The starting design was a 125-residue nanobody that sat against an aldolase from Gammaproteobacteria, with all three CDRs touching the target. No assay was carried out, so the structures and all effects on binding described here are a model's predictions.

Starting nanobody: QVQLQESGGGLVQAGGSLRLSCTTSGFTSDYALISWFRQAPGEEREFVGEIITDDDDTRYADSVKGRFTISRDNAKNTFYLQMNSLKTEDTAVYYCARLDDGDVVYVPGEYYGPWGQGTQVTVSS

Target, possibly one domain of the enzyme: MLFHLALYRNNPRCKAVVHLHSTWSTALSCLQGLDSSNVIRPFTPYVVMRMGNVPLVPYYRPGDKRIAQDLAELAADNQAFLLANHGPVVCGESLQEAANNMEELEETAKLIFILR

Predicted structure:
Amino acid sequence: MLFHLALYRNNPRCKAVVHLHSTWSTALSCLQGLDSSNVIRPFTPYVVMRMGNVPLVPYYRPGDKRIAQDLAELAADNQAFLLANHGPVVCGESLQEAANNMEELEETAKLIFILR
Amino acid sequence: QVQLQESGGGLVQAGGSLRLSCTTSGFTSDYALISWFRQAPGEEREFVGEIITDDDDTRYADSVKGRFTISRDNAKNTFYLQMNSLKTEDTAVYYCARLDDGDVVYVPGEYYGPWGQGTQVTVSS
Repeated sequence: MLFHLALYRNNPRCKAVVHLHSTWSTALSCLQGLDSSNVIRPFTPYVVMRMGNVPLVPYYRPGDKRIAQDLAELAADNQAFLLANHGPVVCGESLQEAANNMEELEETAKLIFILR
Repeated sequence: QVQLQESGGGLVQAGGSLRLSCTTSGFTSDYALISWFRQAPGEEREFVGEIITDDDDTRYADSVKGRFTISRDNAKNTFYLQMNSLKTEDTAVYYCARLDDGDVVYVPGEYYGPWGQGTQVTVSS
């Protein structure tokens, strides 16, 4: 199953999915010791993400069914995800909202690196 | 780059049937979304229907639901749009499109290119 569809099918607010290899978010996905339930929790005491928590999804090879399975289990409660060692995936109620969420995640990731 | 070739268009009388084919090349994944779109002269391209290759789940635009069926070949390289009970408003150039896990954007019922040449379907009254 395409992981885009896993998110769309399992989150009724998800009408658009964006996946990028954006620099700061991808770098964050490569760090060790992240809280897998929310990769931004240890680094952002001031920042409240509009899309909520950002779970870390284990690294698998591209096209591996387990990526979509893991995302399907997380989709109902989350709008943004980091694929470990790969990059971010975000949802939105529109393409513009998904793009805005991706920008917010990228700026948050950048801030984490600046403050560490 | 994935290349898509649409074929099977032609002239048909209202109430008739026609089967279009979409042949894809350059597969990068065993799973994909294959979508059909159409464009009448002077109108925007509109979604017709889609099939997901891993479970063969299908979705259709309301204007074609119950009349059109999407299916695929066992070889997985050819996809079909079976069009039944055709109406004059079905006259259009028909396009197929492929989305896989390498794509940046997924929005249901939309596709941002690249487009093939399409295949002309003309329904006479």

Numbering is sequential along each chain and follows no antibody scheme.

CDR3 ran alongside a target strand, pairing the backbones of binder Val104 and Tyr106 with target His19 and Val17. Its side chains also reached target helices at Phe3, His4, Leu5, Tyr8 and Leu95. In CDR2, Asp55 and Asp57 formed salt bridges with target Arg9, while in CDR1, Tyr31 lay against target Gly63 and Lys65. Each design below was compared with the parent sequence, meaning the best one found up to that point.

## Design 1: Ile52

Binder isoleucine 52, which rested on target Leu5, was mutated to tryptophan. The modelled interface deteriorated sharply. The nanobody could no longer be placed reliably, probably because the indole was too large for the space beside the target helix.

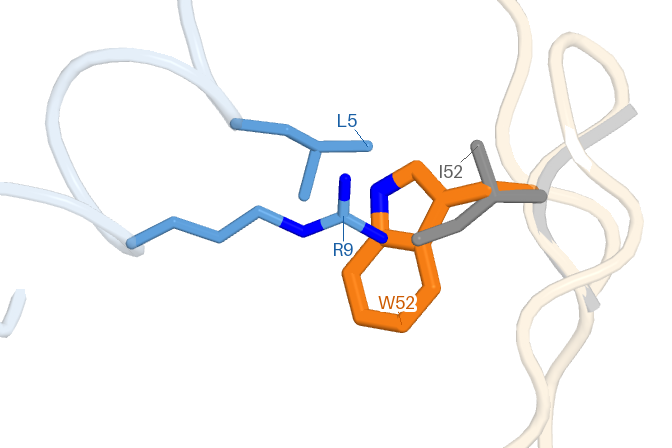
Isoleucine 52 to tryptophan, overlaid on the parent's pose near target Leu5 and Arg9, with the old side chain gray, the new one orange and target residues blue. Dashes in these pictures mark polar contacts in a single prediction; only those that persist from model to model count as bonds in the text.

## Design 2: Ile52

The same contact with target Leu5 was altered by mutating isoleucine 52 to valine. The modelled interface improved, and this became the parent sequence. Valine still reached Leu5, and binder Tyr31 gained a contact with target Met1. Together with the tryptophan result, this suggested a tight site where a smaller side chain let the neighbouring loops settle.

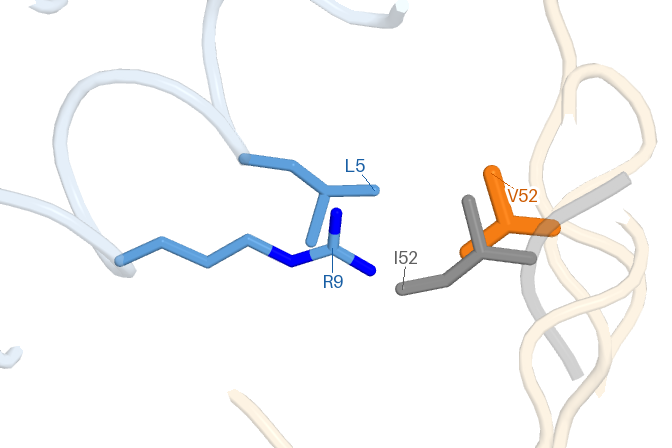
Isoleucine 52 to valine, beside target Leu5 and Arg9.

## Design 3: Asp54 and Asp100

This design took aspartate 54 to leucine and aspartate 100 to glutamate. Asp54 had touched target Met1 and hydrogen-bonded to its backbone, whereas Asp100 only grazed target Leu2 and His4. The pair made the modelled interface worse. Leu54 lay against target Leu2 and Lys65, Glu100 brushed Met1, and binder Asp101 stopped packing against target Phe3. Losing the hydrogen bond may have mattered, but neither mutation was tried alone.

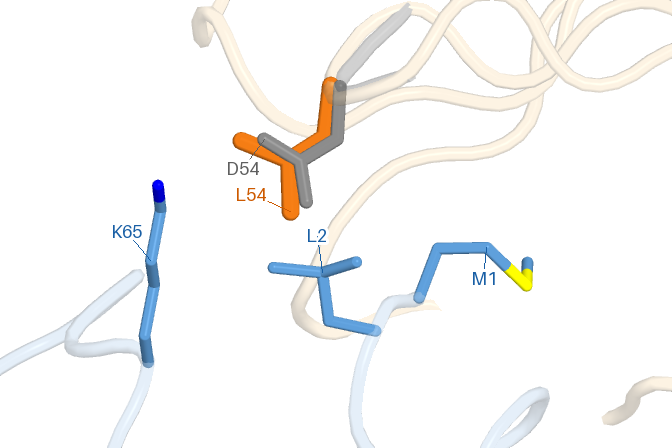
Aspartate 54 to leucine, with target Met1, Leu2 and Lys65.

## Design 4: Tyr106

Binder tyrosine 106, nestled among target His4, Leu5, Tyr8 and Val17, was mutated to serine. A severe deterioration of the modelled interface followed, leaving no dependable pose. Serine can make the same backbone hydrogen bond, so the likely loss was the ring that filled the space between helix and strand.

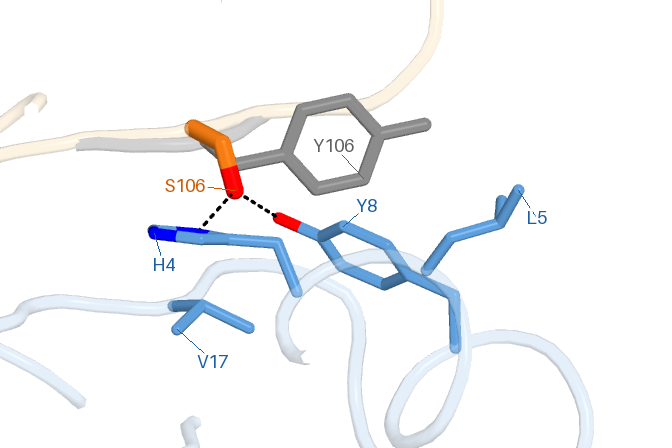
Tyrosine 106 to serine, among target His4, Leu5, Tyr8 and Val17.

## Design 5: Leu33 and Asp101

Leucine 33 to asparagine was combined with aspartate 101 to tyrosine. In the parent, Leu33 just brushed target Leu2, while Asp101 touched target Phe3 and hydrogen-bonded to the backbone of Gly63. The modelled interface was far worse, and no clear binding mode emerged. A bulky ring may have disrupted the polar contact at 101, although asparagine could also have been responsible.

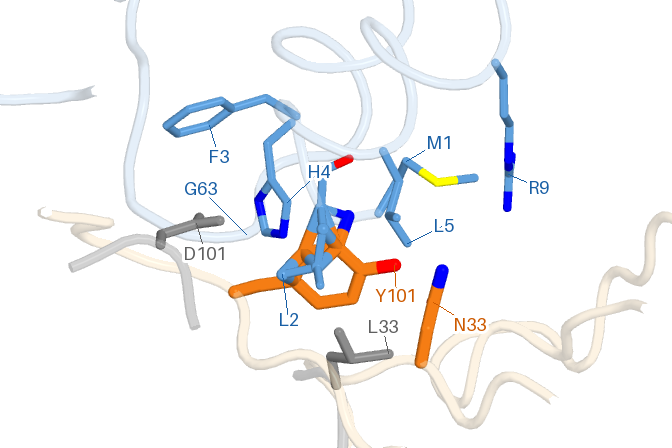
Aspartate 101 to tyrosine and leucine 33 to asparagine, with target residues including Leu2, Phe3 and Gly63.

## Design 6: Val104

Binder valine 104, which paired with the backbone of target His19 and leaned on Leu20, was mutated to glutamate. This improved the modelled interface, and Glu104 joined Val52 in the parent sequence. Glutamate made the same contacts, so they did not explain the gain. Its methylene groups could plausibly cover Leu20 while the charge faced solvent.

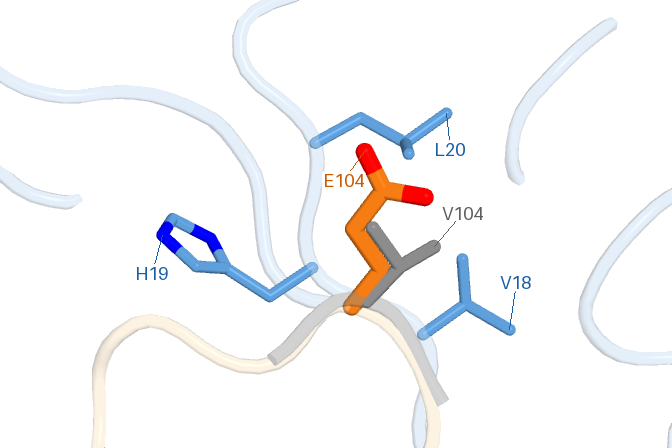
Valine 104 to glutamate, next to target Val18, His19 and Leu20.

## Design 7: Ser29 and Tyr31

The mutations here were serine 29 to tyrosine and tyrosine 31 to aspartate. Ser29 had no consistent partner, and Tyr31 lay against target Met1 and Gly63. The modelled interface improved, and both were carried forward. Tyr29 rested on target Pro62. Asp31 stayed against Met1, hydrogen-bonded to its backbone and formed a salt bridge with target Lys65, while binder Asp54 gave up its own hydrogen bond to Met1. Aromatic rings sit well on proline and a carboxylate complements lysine, so either mutation or both could have helped.

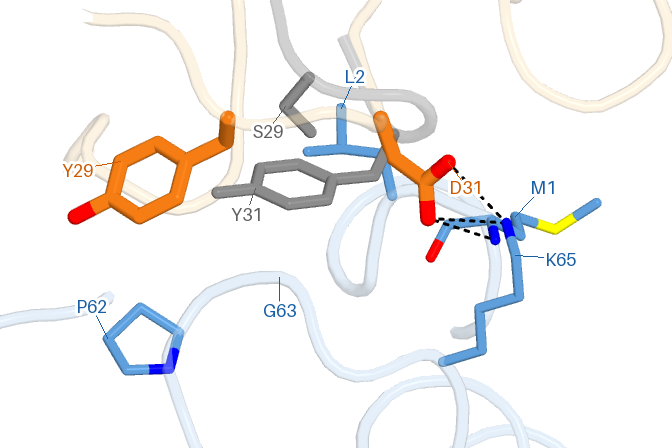
Tyrosine 31 to aspartate and serine 29 to tyrosine, with target Met1, Leu2, Pro62, Gly63 and Lys65.

## Design 8: Asp55 and Pro108

Aspartate 55 to leucine came with proline 108 to valine. Asp55 had formed a salt bridge with target Arg9, and Pro108 had rested on target Tyr8. The modelled interface deteriorated greatly. Leu55 only skimmed target Met1, and binder Asp101 lost its packing against Phe3. Val108 kept Tyr8 and added packing and a backbone hydrogen bond with target Lys15, while binder Leu33 reached target Leu5. These gains apparently could not offset losing the salt bridge, the proline, or both.

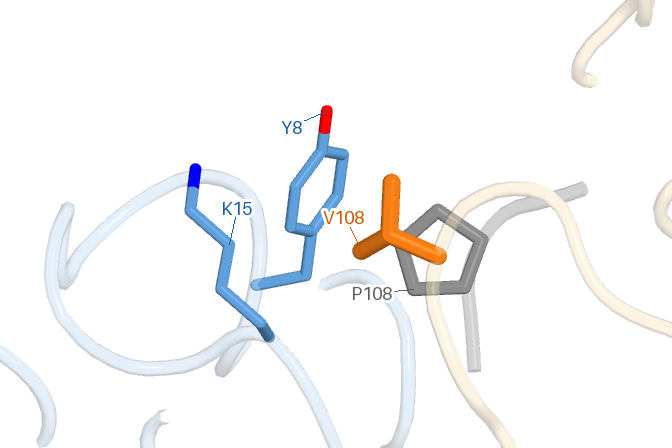
Proline 108 to valine, near target Tyr8 and Lys15.

## Design 9: Asp100

Binder aspartate 100, in only marginal contact with target Leu2 and His4, was mutated to leucine. The result was a much poorer modelled interface with no trustworthy placement. Such faint contacts did not account for this, and the aspartate may instead have supported the shape of CDR3.

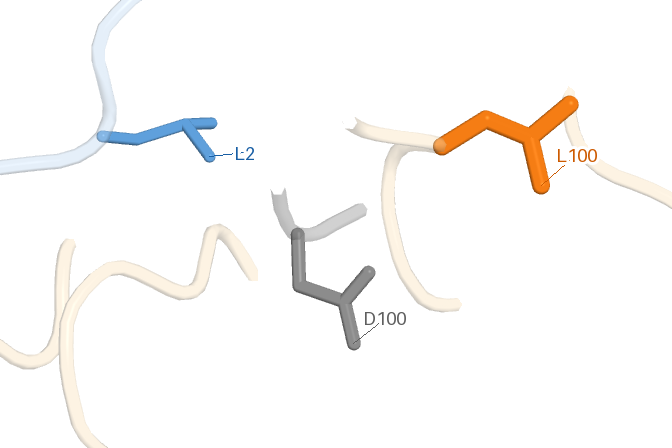
Aspartate 100 to leucine, overlaid on the parent's pose beside target Leu2.

## Design 10: Tyr29 and Val107

This design changed tyrosine 29 to phenylalanine and valine 107 to alanine. Tyr29 had covered target Pro62, and Val107 had spanned target Ala16 and Leu95. The modelled interface worsened markedly. Phe29 made no lasting contact, Ala107 reached only Ala16, and binder Tyr106 lost its packing against target Val17. Alanine was probably too short to fill its site, though the missing hydroxyl at 29 may have contributed.

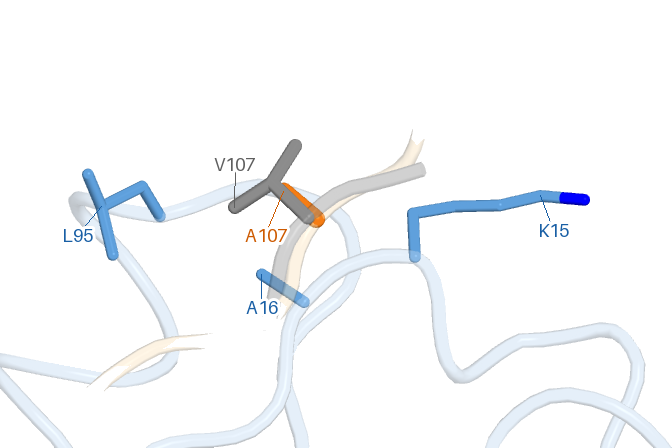
Valine 107 to alanine, with target Lys15, Ala16 and Leu95.

## Design 11: Val105

Binder valine 105, which touched target Leu95, was mutated to phenylalanine. The modelled interface deteriorated. The ring kept Leu95 and also reached target Val18, so lost contacts were not the explanation. Its bulk may have strained the strand pairing, which a β-branched valine tends to favor.

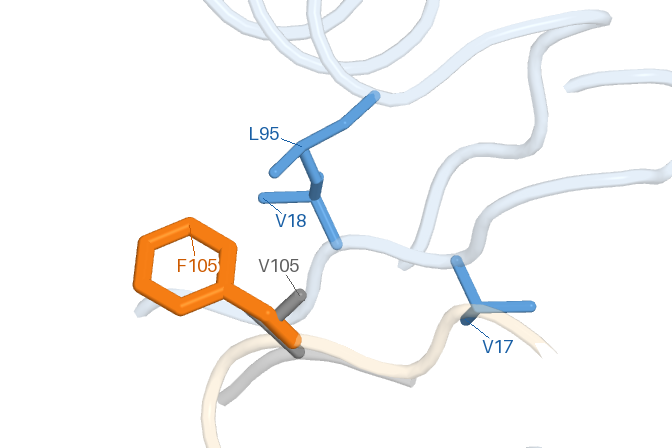
Valine 105 to phenylalanine, beside target Val17, Val18 and Leu95.

## Design 12: Ile34

Isoleucine 34 to valine altered a CDR1 residue with no persistent target contact. The modelled interface was essentially unchanged, and the parent sequence kept isoleucine. Valine did not engage the target either, consistent with a conservative change outside the interface.

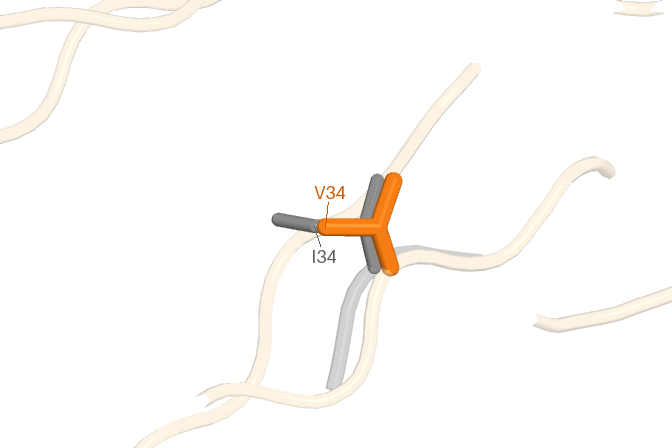
Isoleucine 34 to valine, with no target residue near enough to show.

## Design 13: Pro108

Binder proline 108, which lay on target Tyr8, was mutated to leucine. This left the modelled interface far worse. Like valine earlier, leucine kept Tyr8 and added packing and a backbone hydrogen bond with target Lys15, while binder Asp31 lost its packing against target Met1. Proline's rigidity probably held the loop in a shape worth more than the added contacts.

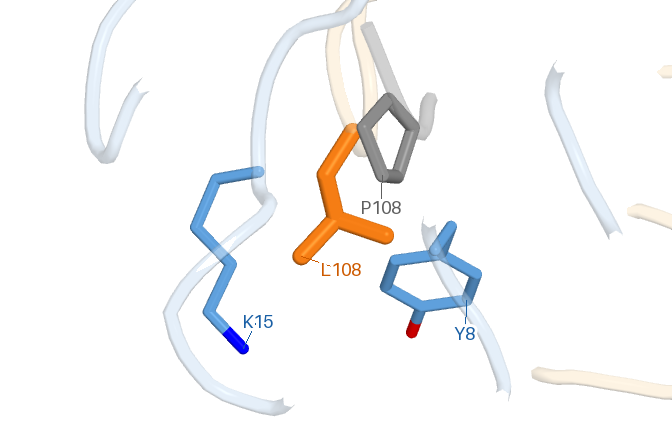
Proline 108 to leucine, near target Tyr8 and Lys15.

## Design 14: Leu99

Leucine 99 to asparagine replaced a side chain that sat against target Leu2. The modelled interface worsened. Asn99 hardly reached Leu2, and binder Tyr112 came away from target Leu95. The shorter, polar residue likely loosened the hydrophobic packing at the base of CDR3.

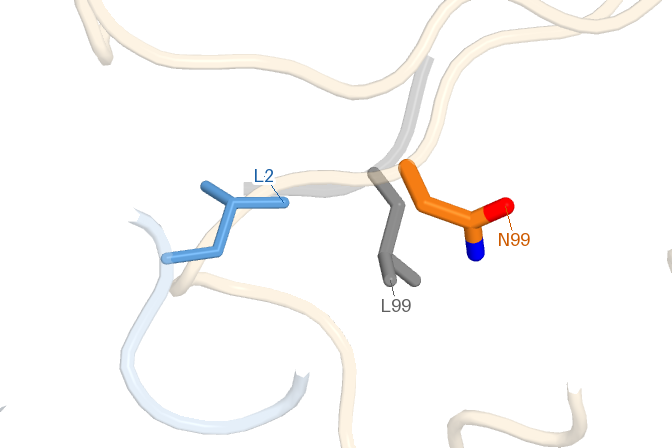
Leucine 99 to asparagine, beside target Leu2.

## Design 15: Leu99 and Pro108

Leucine 99 to valine and proline 108 to glycine changed residues that touched target Leu2 and Tyr8, respectively. The modelled interface deteriorated steeply, and the pose became uncertain. A more flexible loop would fit the other results at 108, but the shorter side chain at 99 could have shared the blame.

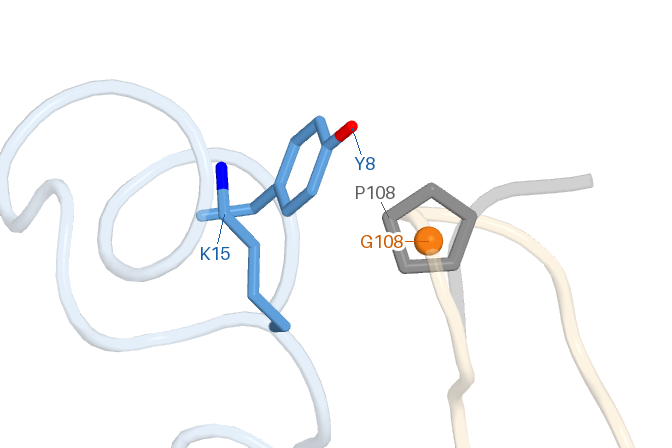
Proline 108 to glycine, with target Tyr8 and Lys15.

## Design 16: Asp103 and Tyr112

Aspartate 103 to glycine was paired with tyrosine 112 to leucine. The Asp103 backbone had hydrogen-bonded to target His4, and Tyr112 had leaned on target Leu95. The modelled interface suffered heavily, with no convincing arrangement of the chains. Glycine may have loosened the loop, or leucine may have been a poor substitute for the ring.

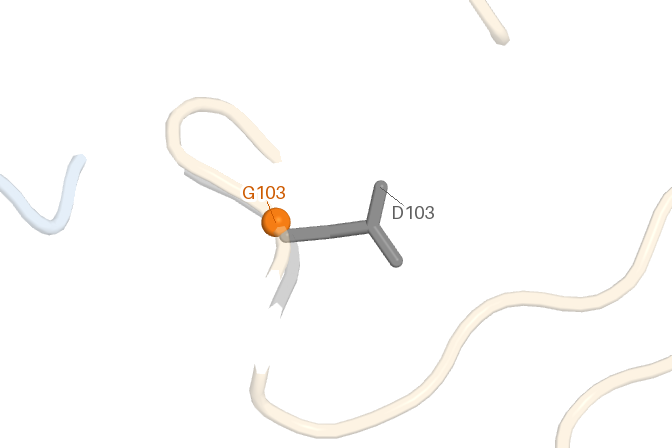
Aspartate 103 to glycine, with no target residue within drawing distance.

## Design 17: Leu33

Binder leucine 33, lightly touching target Leu2 and Leu5, was mutated to histidine. The modelled interface deteriorated badly. His33 grazed only Leu2, a change too small to explain the result. A polar ring may have fitted poorly near these leucines, in keeping with the design that contained Asn33.

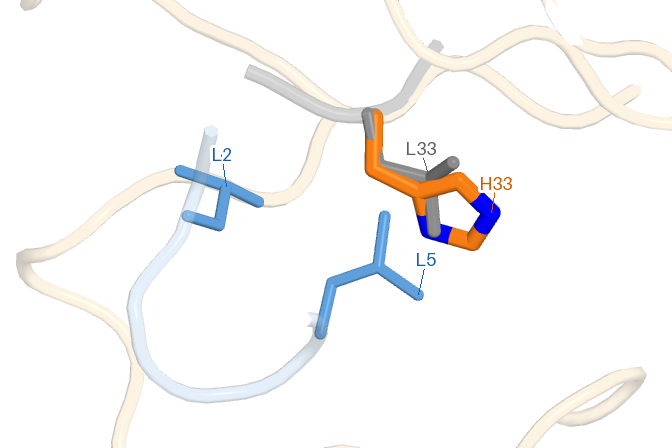
Leucine 33 to histidine, near target Leu2 and Leu5.

## The resulting nanobody

The best sequence overall came from design 7: QVQLQESGGGLVQAGGSLRLSCTTSGFTYDDALISWFRQAPGEEREFVGEIVTDDDDTRYADSVKGRFTISRDNAKNTFYLQMNSLKTEDTAVYYCARLDDGDEVYVPGEYYGPWGQGTQVTVSS

It carried serine 29 to tyrosine, tyrosine 31 to aspartate, isoleucine 52 to valine and valine 104 to glutamate. Its modelled interface was far better than the starting one, though predicted with only moderate confidence.

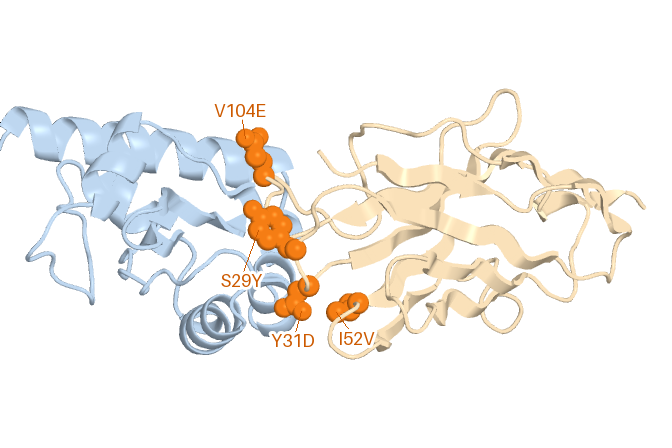
The whole final complex, with the target pale blue, the nanobody pale orange and the side chains that differ from the start as orange spheres.

## What the predictions favored

The predictions favored a CDR3 paired with the target strand at Val17 and His19. On the binder, that meant a large aromatic at 106, compact valines at 105 and 107, proline at 108 and leucine at 99, with glutamate preferred over valine at 104. Around this core, the best design had a small hydrophobic residue at 52 against target Leu5, Tyr29 on target Pro62 and Tyr112 on target Leu95. Binder aspartates met the target's positive charges, with 31 and 54 at Lys65 and 55 and 57 at Arg9, while Asp101 bonded to the target backbone. Support for positions 29, 31, 54, 55, 101, 107 and 112 came only from paired mutations, and 57 was never varied.

The predictions disfavored extra bulk at binder positions 52 and 105, a small side chain at 106, polar replacements for Leu33 or Leu99, leucine in place of Asp100, and every tested replacement of Pro108. Added contacts did not by themselves improve the modelled interface, and residues that scarcely met the target were not always safe to change.